# Fitting a three-helix binder to a RelE-family toxin

The surface covered here is a patch of exposed strands on a bacterial toxin, rich in aromatic side chains and edged with charge. The target is a type II toxin-antitoxin mRNA interferase of the RelE/StbE family; toxins of this family cut messenger RNA.

Target sequence: MVLFLTKTFQKNFQKLPKNIQTKVENSLRKIHLNPYTGKKLLGELEGEFSFRLGKYRIIYFIYREKNIWIETVRHRKDVYKKK

The binder is a 63-residue minibinder with three helices.

Starting binder: MSVKELRKYKKVAQDMPPEGRREALKMLYRELKELIGSGSDEELEELLEELEKVMKKYGIEFQ

A model of the two together, with the target as the first chain:
């Protein structure tokens, strides 16, 4: 099981407060241990998962049950999904 | 996996740092070749051509 991080995730992660950064790192470990711990998204975002971390969401895919693509971390209010 | 999903993954893969991008695009290439082997159509063939151009742009070999 391999985690792939995007540049978008890395950029957004660096903008987070340090205490939130630590929580995100712990969340990535949880996702790595059990990728299905997040909520599977439906509709237009079908195929993606969302891991809830307070006001933030970590958006990711599970590719062929082998690989986890961490697409981004964003504030809950940023419901507009953009590439 | 649908063509729509594959196009999304191709876009996300290009947002990765070089090492991850290389591995992600190779994964997509293998997936697309498998789908074409199971039943090709024009949309799949067009996507394969697009993916090959992207991989060539980044100097990624495909087998």
């Amino acid at each position: 099981m391999v985690l792939f991080l995007t540049k978008t995730f890395q950029k957004n992660f660096q903008k987070l407060p340090k205490n939130i950064q630590t929580k995100v790192e712990n969340s990535l470990r949880k996702i790595h241990l059990n990728p299905y711990t997040g909520k599977k998204l439906l509709g237009e975002l079908e195929g993606e998962f969302s891991f809830r971390l307070g006001k933030y969401r970590i958006i990711y895919f599970i590719y062929r049950e082998k690989n986890i693509w961490i697409e981004t971390v964003r504030h809950r209010k940023d419901v507009y999904k953009k590439k | 996996m649908s063509v729509k999903e594959l196009r999304k993954y191709k876009k996300v893969a290009q947002d990765m740092p070089p090492e991850g991008r290389r591995e992600a695009l190779k994964m997509l290439y293998r997936e697309l070749k498998e789908l074409i082997g199971s039943g090709s159509d024009e949309e799949l063939e067009e996507l394969l051509e697009e993916l090959e151009k992207v991989m060539k742009k980044y100097g990624i070999e495909f087998q």

In the starting model, the middle of the patch is the target's Phe4, Phe61, Tyr63 and Trp69. The binder covers it with Tyr9, Val12, Ala13 and Met16 from its first helix and the loop after it, and with Ala24, Met27 and Leu28 from its second. Around the edge, binder Lys8 pairs with the target's Glu48, binder Glu31 and Glu34 pair with the target's Arg64, and binder Asp15 hydrogen-bonds to the target's Lys7 and Thr8.

Every structure and every binding outcome below comes from computer prediction; none was measured at the bench. Each mutant is compared with the template, meaning the best design so far.

## Lys8→His

Lys8, on the first helix, formed a salt bridge with the target's Glu48 and lay against its Phe61. The swap put histidine there.

Lys8→His: predicted binding held steady versus the template, which stayed as it was. His8 touched the target's Leu45 instead. Nearby, binder Glu5 gained a hydrogen bond to the backbone of the target's Glu46, despite the like charges, while Val12 lost Phe61. These gains and losses may have offset each other.

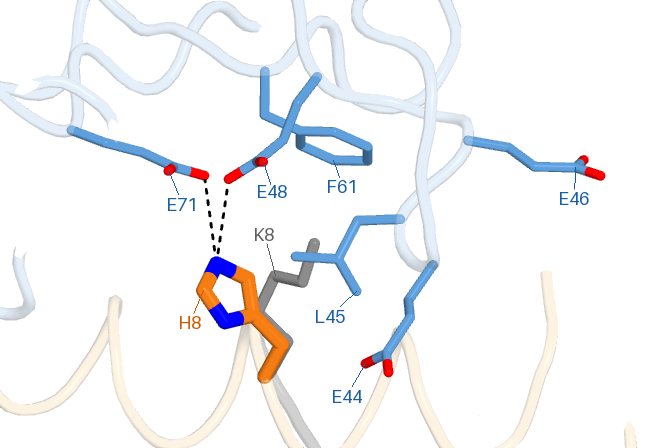
Lys8→His, with the old side chain in gray, the new one in orange and target residues including Glu44, Leu45, Glu48 and Phe61 in blue. Only one of the repeated predictions is pictured each time, with dashes for its possible hydrogen bonds; the text follows the consensus of the predictions, so the two can differ.

## Met27→Phe

Met27, on the second helix, touched the target's Phe4, Tyr63 and Asn67, and its backbone hydrogen-bonded to Tyr63. The swap traded its flexible chain for a rigid ring.

The predicted effect of Met27→Phe on binding was strongly negative, and the mutant was dropped. The model did not place the binder reliably, so there are no new contacts to interpret. Phenylalanine's bulkier, stiffer shape may not have suited this spot.

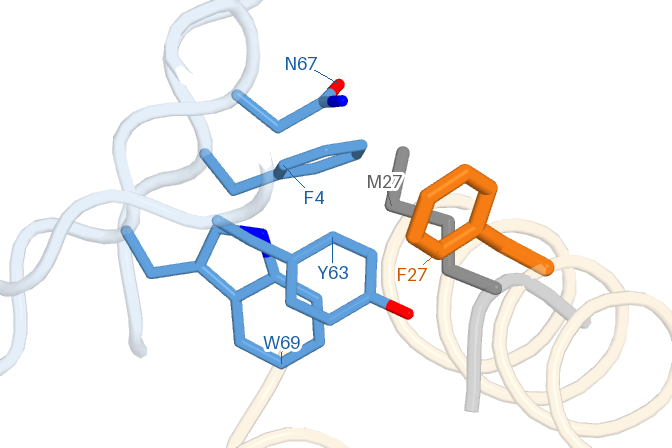
Met27→Phe, shown with the target's Phe4, Tyr63, Asn67 and Trp69.

## Tyr9→Leu with Met16→Phe

Two swaps came together. Tyr9, on the first helix, touched the target's Phe61, Tyr63 and Trp69. Met16, in the loop after that helix, touched Phe4, Thr6 and Trp69.

What the pair did to predicted binding was strengthen it, clearly enough to make this mutant the new template. Leu9 met the target's Leu45, Phe61 and Trp69, while Phe16 kept all of Met16's contacts and added Leu5. Both new side chains are hydrophobic, which probably suits this greasy surface, but the result can't be divided between them.

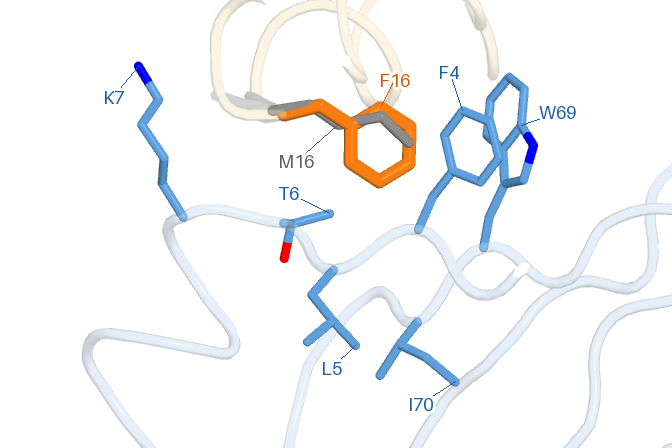
Met16→Phe, shown with the target's Phe4, Leu5, Thr6 and Trp69.

## Glu31→Val

Glu31, on the second helix, held a salt bridge with the target's Arg64. Valine is uncharged and shorter.

With Glu31→Val in place, the binder was predicted to bind the target far worse, and the template stood. Val31 touched the target's Tyr63 but no longer Arg64, and binder Lys4 picked up a contact with the target's Glu44. Losing all contact with Arg64 at this position is the likeliest cause.

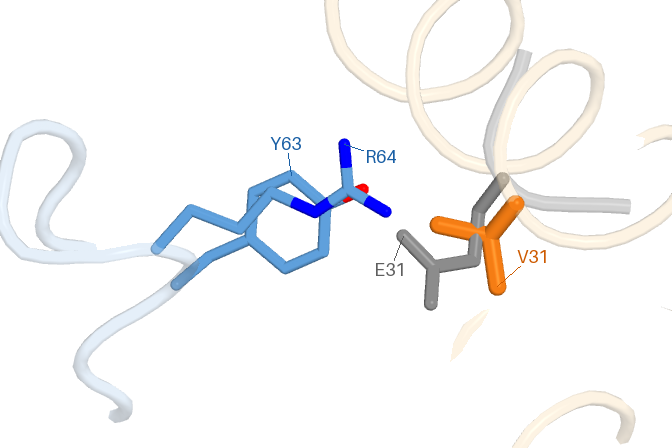
Glu31→Val, shown with the target's Tyr63 and Arg64.

## Lys8→His, with Leu9 and Phe16 in place

The earlier swap was repeated on the new template, where Lys8 touched only the target's Leu45.

Lys8→His: predicted binding improved over the template, and this mutant replaced it. His8 kept Leu45 and gained hydrogen bonds to the target's Glu48 and Glu71, while binder Lys4 formed a salt bridge with Glu44. A polar histidine plausibly suits the two acidic residues. The same swap had made no difference before Leu9 and Phe16 were present, so its value seems to depend on its surroundings.

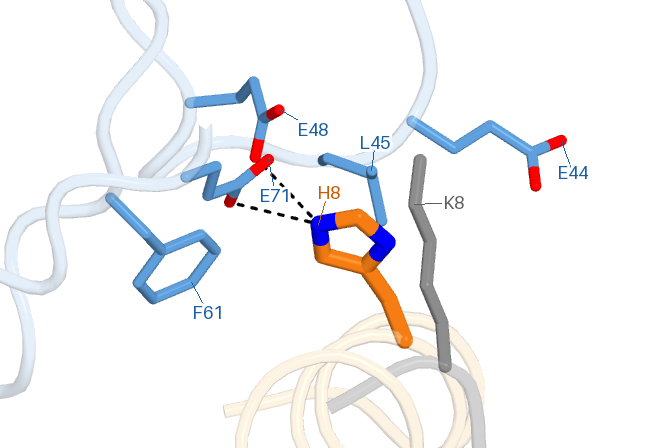
Lys8→His on the newer template, shown with the target's Leu45, Glu48, Phe61 and Glu71.

## Glu5→Thr

Glu5, on the first helix, lay against the target's Leu45, Glu46 and Phe61, and its side chain hydrogen-bonded to the backbone of Glu46 and Gly47.

The predicted effect of Glu5→Thr on binding was neutral, so the template was kept. Thr5 still touched Phe61 and still hydrogen-bonded to the backbone of Glu46. Threonine is smaller but polar, which may be enough here.

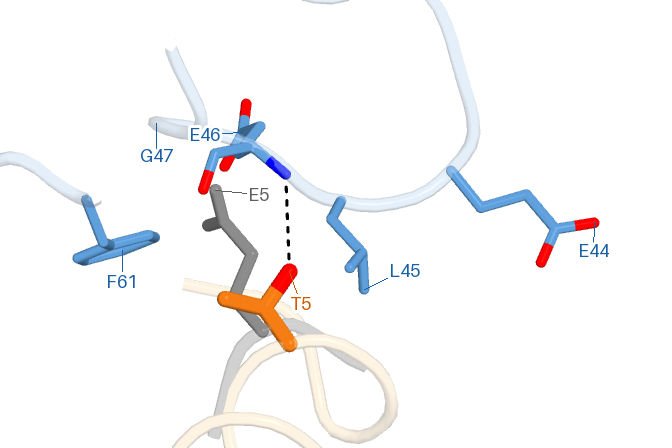
Glu5→Thr, shown with the target's Leu45, Glu46, Gly47 and Phe61.

## Ala24→Tyr

Ala24, on the second helix, rested its small side chain on the target's Trp69. Tyrosine is far larger.

What Ala24→Tyr did to predicted binding was weaken it severely, and the mutant was discarded. Tyr24 touched both Phe4 and Trp69 of the target, but binder Met27 lost its contacts with Phe4 and Asn67 and its backbone hydrogen bond to Tyr63. The larger side chain probably displaced its neighbor.

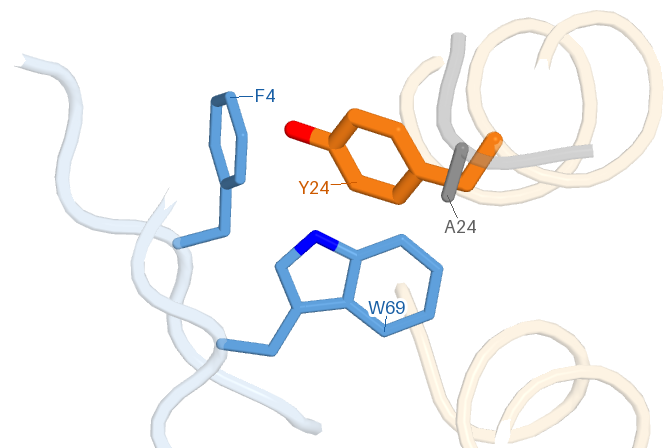
Ala24→Tyr, shown with the target's Phe4 and Trp69.

## Lys4→Arg with Gly20→Gln

Lys4, on the first helix, formed a salt bridge with the target's Glu44. Gly20, at the second helix, only grazed the target's Phe4.

With both swaps in place, the binder was predicted to bind the target about as well as the template, which stayed. Arg4 kept the salt bridge, as its matching positive charge would allow. Gln20 touched Phe4 more fully, and its side chain hydrogen-bonded to the backbone of Leu5.

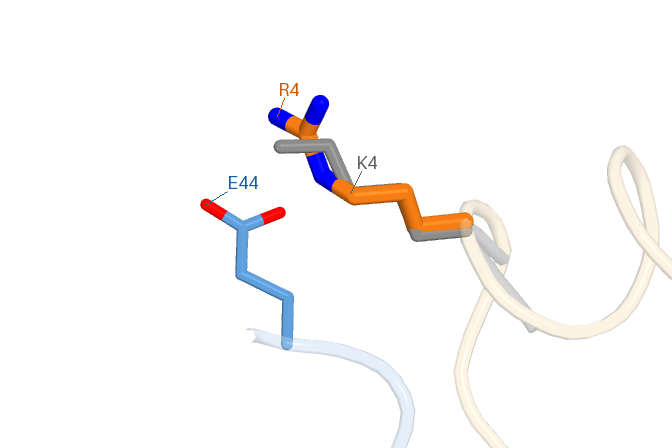
Lys4→Arg, shown with the target's Glu44.

## Ala24→Gly

Here Ala24, the residue resting on the target's Trp69, lost its side chain altogether.

Ala24→Gly: predicted binding held steady versus the template, which was not replaced. Gly24 only skimmed the target's Phe4 and Trp69, and binder Met27 lost its contact with Phe4. Alanine's side chain is a single methyl group, so there was little to lose.

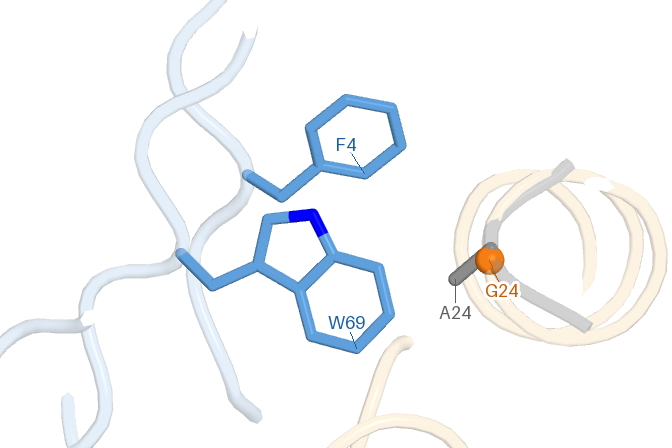
Ala24→Gly, shown with the target's Phe4 and Trp69.

## Glu31→Asp

This swap shortened Glu31, the partner of the target's Arg64, while keeping its negative charge.

The predicted effect of Glu31→Asp on binding was neutral, and the template remained. Asp31 preserved the salt bridge with Arg64 and added a hydrogen bond to Tyr63. The retained charge probably explains the tolerance.

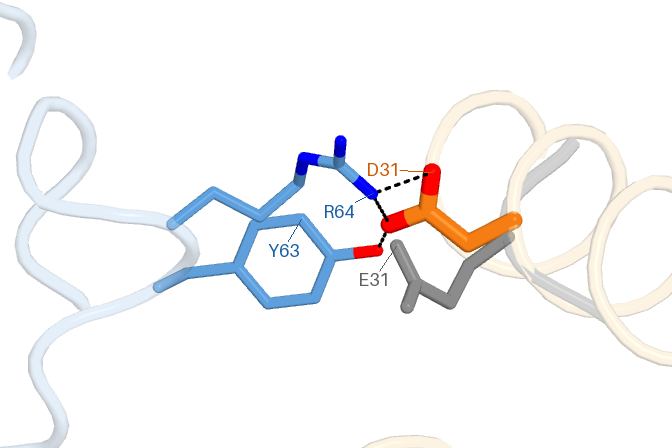
Glu31→Asp, shown with the target's Tyr63 and Arg64.

## Gly20→Gln

Gly20, which grazed the target's Phe4, was now changed by itself.

What Gly20→Gln did to predicted binding was leave it as it was, so the template held. Gln20 again touched Phe4 and hydrogen-bonded to the backbone of Leu5. The contacts don't explain why these additions brought no benefit.

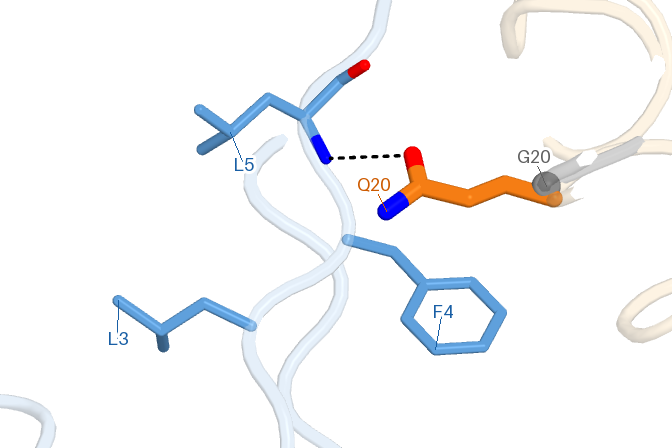
Gly20→Gln, shown with the target's Leu3, Phe4 and Leu5.

## Lys4→Arg

Lys4 and its salt bridge to the target's Glu44 were also tested alone.

With Lys4→Arg in place, the binder was predicted to bind the target about equally well, and it was not carried forward. Arg4 made the same contacts as Lys4, one positive side chain standing in for another.

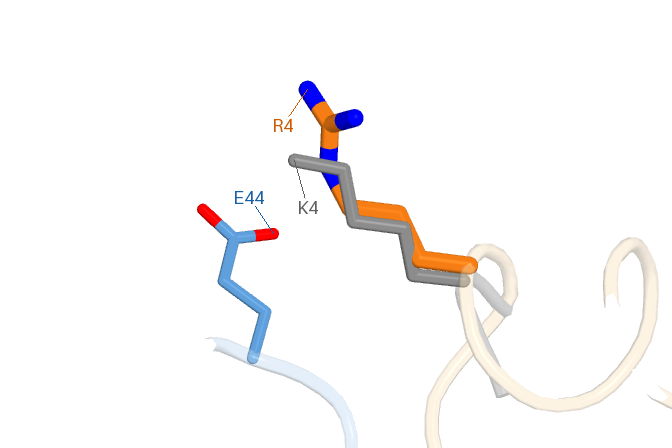
Lys4→Arg as a single swap, shown with the target's Glu44.

## Phe16→Tyr

Phe16 touched the target's Phe4, Leu5, Thr6 and Trp69. Tyrosine keeps the ring and adds a hydroxyl.

Phe16→Tyr: predicted binding deteriorated sharply versus the template, which was retained. Tyr16 touched the same four residues, but binder Leu9 and Leu28 lost the target's Tyr63, and Met27 lost its backbone hydrogen bond there. The added polar group may be poorly tolerated in this largely hydrophobic spot.

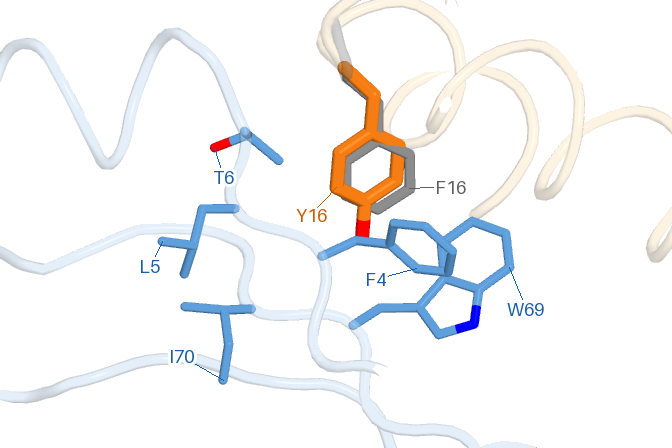
Phe16→Tyr, shown with the target's Phe4, Leu5, Thr6 and Trp69.

## Glu5→Thr with Gly20→Gln

This mutant combined two swaps already seen singly: Glu5, bonded to the backbone of the target's Glu46 and Gly47, and Gly20, beside its Phe4.

The predicted effect of the pair on binding was neutral, and the template stayed. Thr5 kept the target's Phe61 and the bond to Glu46's backbone. Gln20 touched Phe4 and hydrogen-bonded to the backbone of Leu3 and Leu5. The extra polar contacts again came with no predicted gain.

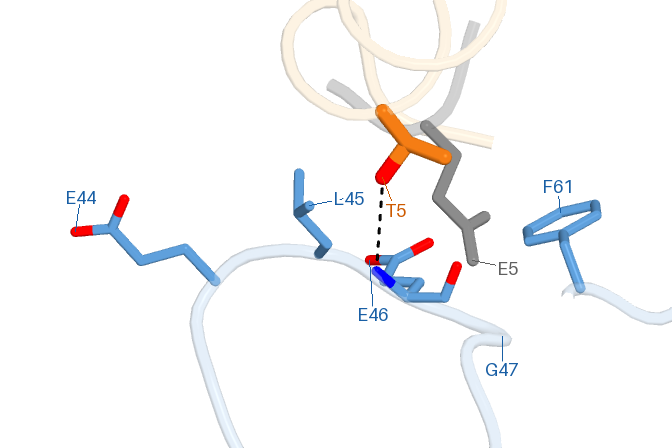
Glu5→Thr from the double mutant, shown with the target's Leu45, Glu46, Gly47 and Phe61.

## Gly20→Gln with Glu31→Asp

Gly20 grazed the target's Phe4, and Glu31 held its Arg64.

What the two swaps did to predicted binding was leave it unchanged, so neither was adopted. Gln20 touched Phe4, this time without a hydrogen bond. Asp31 kept the salt bridge with Arg64 and hydrogen-bonded to Tyr63, consistent with charge mattering more than length.

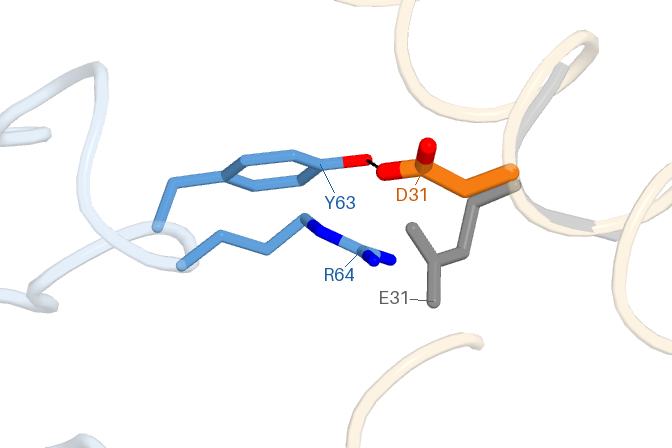
Glu31→Asp from the double mutant, shown with the target's Tyr63 and Arg64.

## Gly20→Gln with Glu61→Lys

Gly20→Gln was joined by a charge reversal at Glu61, in the binder's tail, which had no steady contact with the target.

With both in place, the binder was predicted to bind the target about the same, and the template stood. Gln20 touched Phe4 and bonded to Leu5's backbone, while Lys61 still met nothing steadily. A residue away from the interface would be expected to matter little.

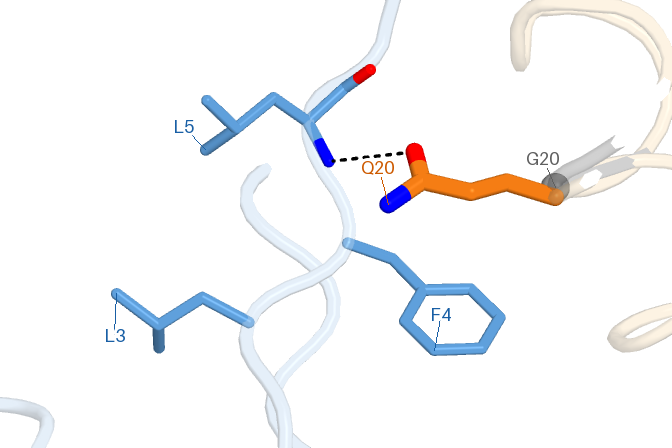
Gly20→Gln alongside Glu61→Lys, shown with the target's Leu3, Phe4 and Leu5.

## Glu31→Tyr

This swap replaced Glu31's charge, and its salt bridge with the target's Arg64, with a large aromatic side chain.

Glu31→Tyr: predicted binding held steady versus the template, which was kept. Tyr31 lay against Arg64, and binder Met1 gained a contact there too. Tyrosine's size may let it stay in touch with Arg64 without a charge.

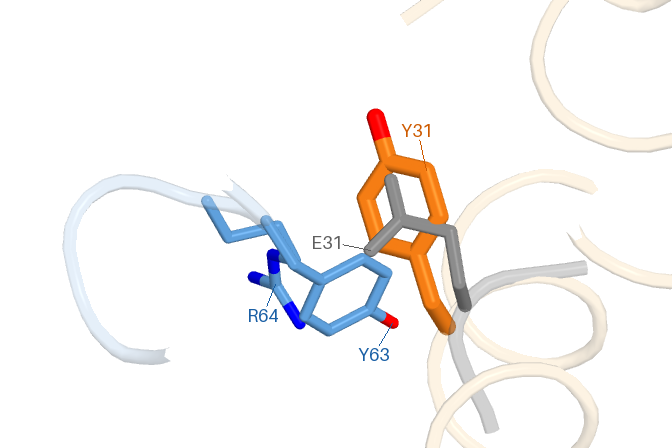
Glu31→Tyr, shown with the target's Tyr63 and Arg64.

## Phe16→Gln with Glu31→Val

Phe16 touched the target's Phe4, Leu5, Thr6 and Trp69; Glu31 paired with its Arg64. Both were replaced at once.

The predicted effect of the pair on binding was strongly negative, and the template remained. The binder was not placed reliably, so no contacts can be read. Glu31→Val had been costly alone on an earlier template, so the share due to glutamine is unknown.

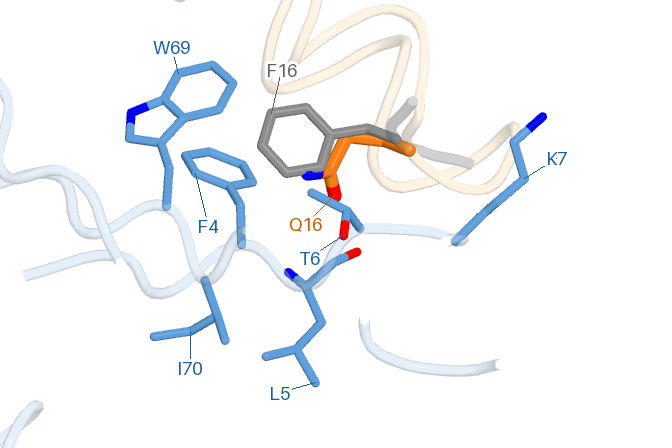
Phe16→Gln, shown with the target's Phe4, Leu5, Thr6 and Trp69.

## Gly20→Gln with Glu49→Ala

Gly20→Gln was paired with a swap at Glu49, on the third helix, which had no steady contact with the target.

What the two did to predicted binding was leave it as it was, and the template was not replaced. Gln20 touched Phe4 and hydrogen-bonded to the backbone of Leu3 and Leu5; Ala49 met nothing steadily, in keeping with its place outside the interface.

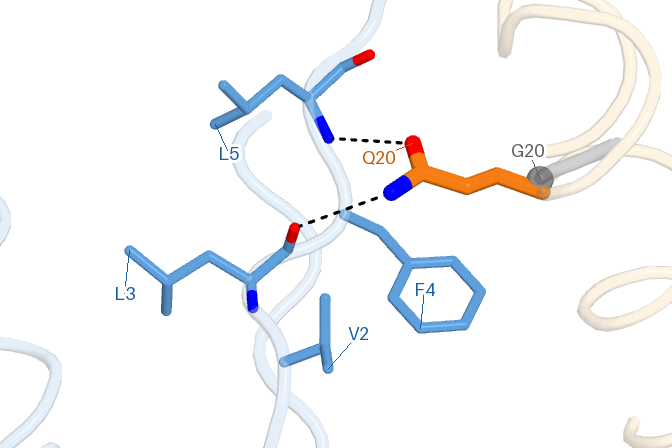
Gly20→Gln alongside Glu49→Ala, shown with the target's Val2, Leu3, Phe4 and Leu5.

## The best design

The overall best is the template that gained His8 on top of Leu9 and Phe16. It was predicted to bind far better than the starting design.

Final binder: MSVKELRHLKKVAQDFPPEGRREALKMLYRELKELIGSGSDEELEELLEELEKVMKKYGIEFQ

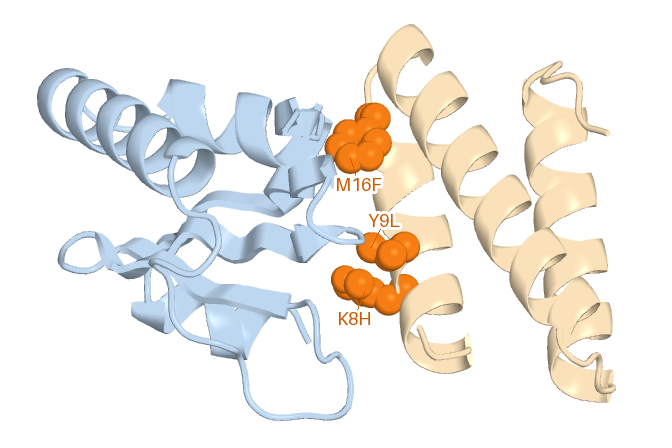
The whole final complex, with the target in pale blue, the binder in pale orange and the side chains changed from the start as orange spheres.

## What this target wants from a binder

The predictions favor a hydrophobic center. Position 16 suits phenylalanine: tyrosine was costly, and glutamine failed alongside another harmful swap. Leucine at position 9 sits well beside it, though the two arrived together and their shares are unknown. Position 27 favors methionine over phenylalanine. Position 24 should stay small, since alanine and glycine served equally and tyrosine did not.

Around the rim, position 31 needs a side chain that keeps hold of the target's Arg64. Glutamate, aspartate and tyrosine all managed that, while valine did not. Position 4 accepts either positive residue opposite Glu44. Histidine at position 8 suits Glu48 and Glu71, but helped only once Leu9 and Phe16 were present. Position 5 tolerates glutamate or threonine.

What to avoid is bulk at position 24, a polar group at position 16, and a small greasy side chain facing Arg64. Extra hydrogen bonds are no guarantee either: glutamine at position 20 often gained them with no predicted benefit.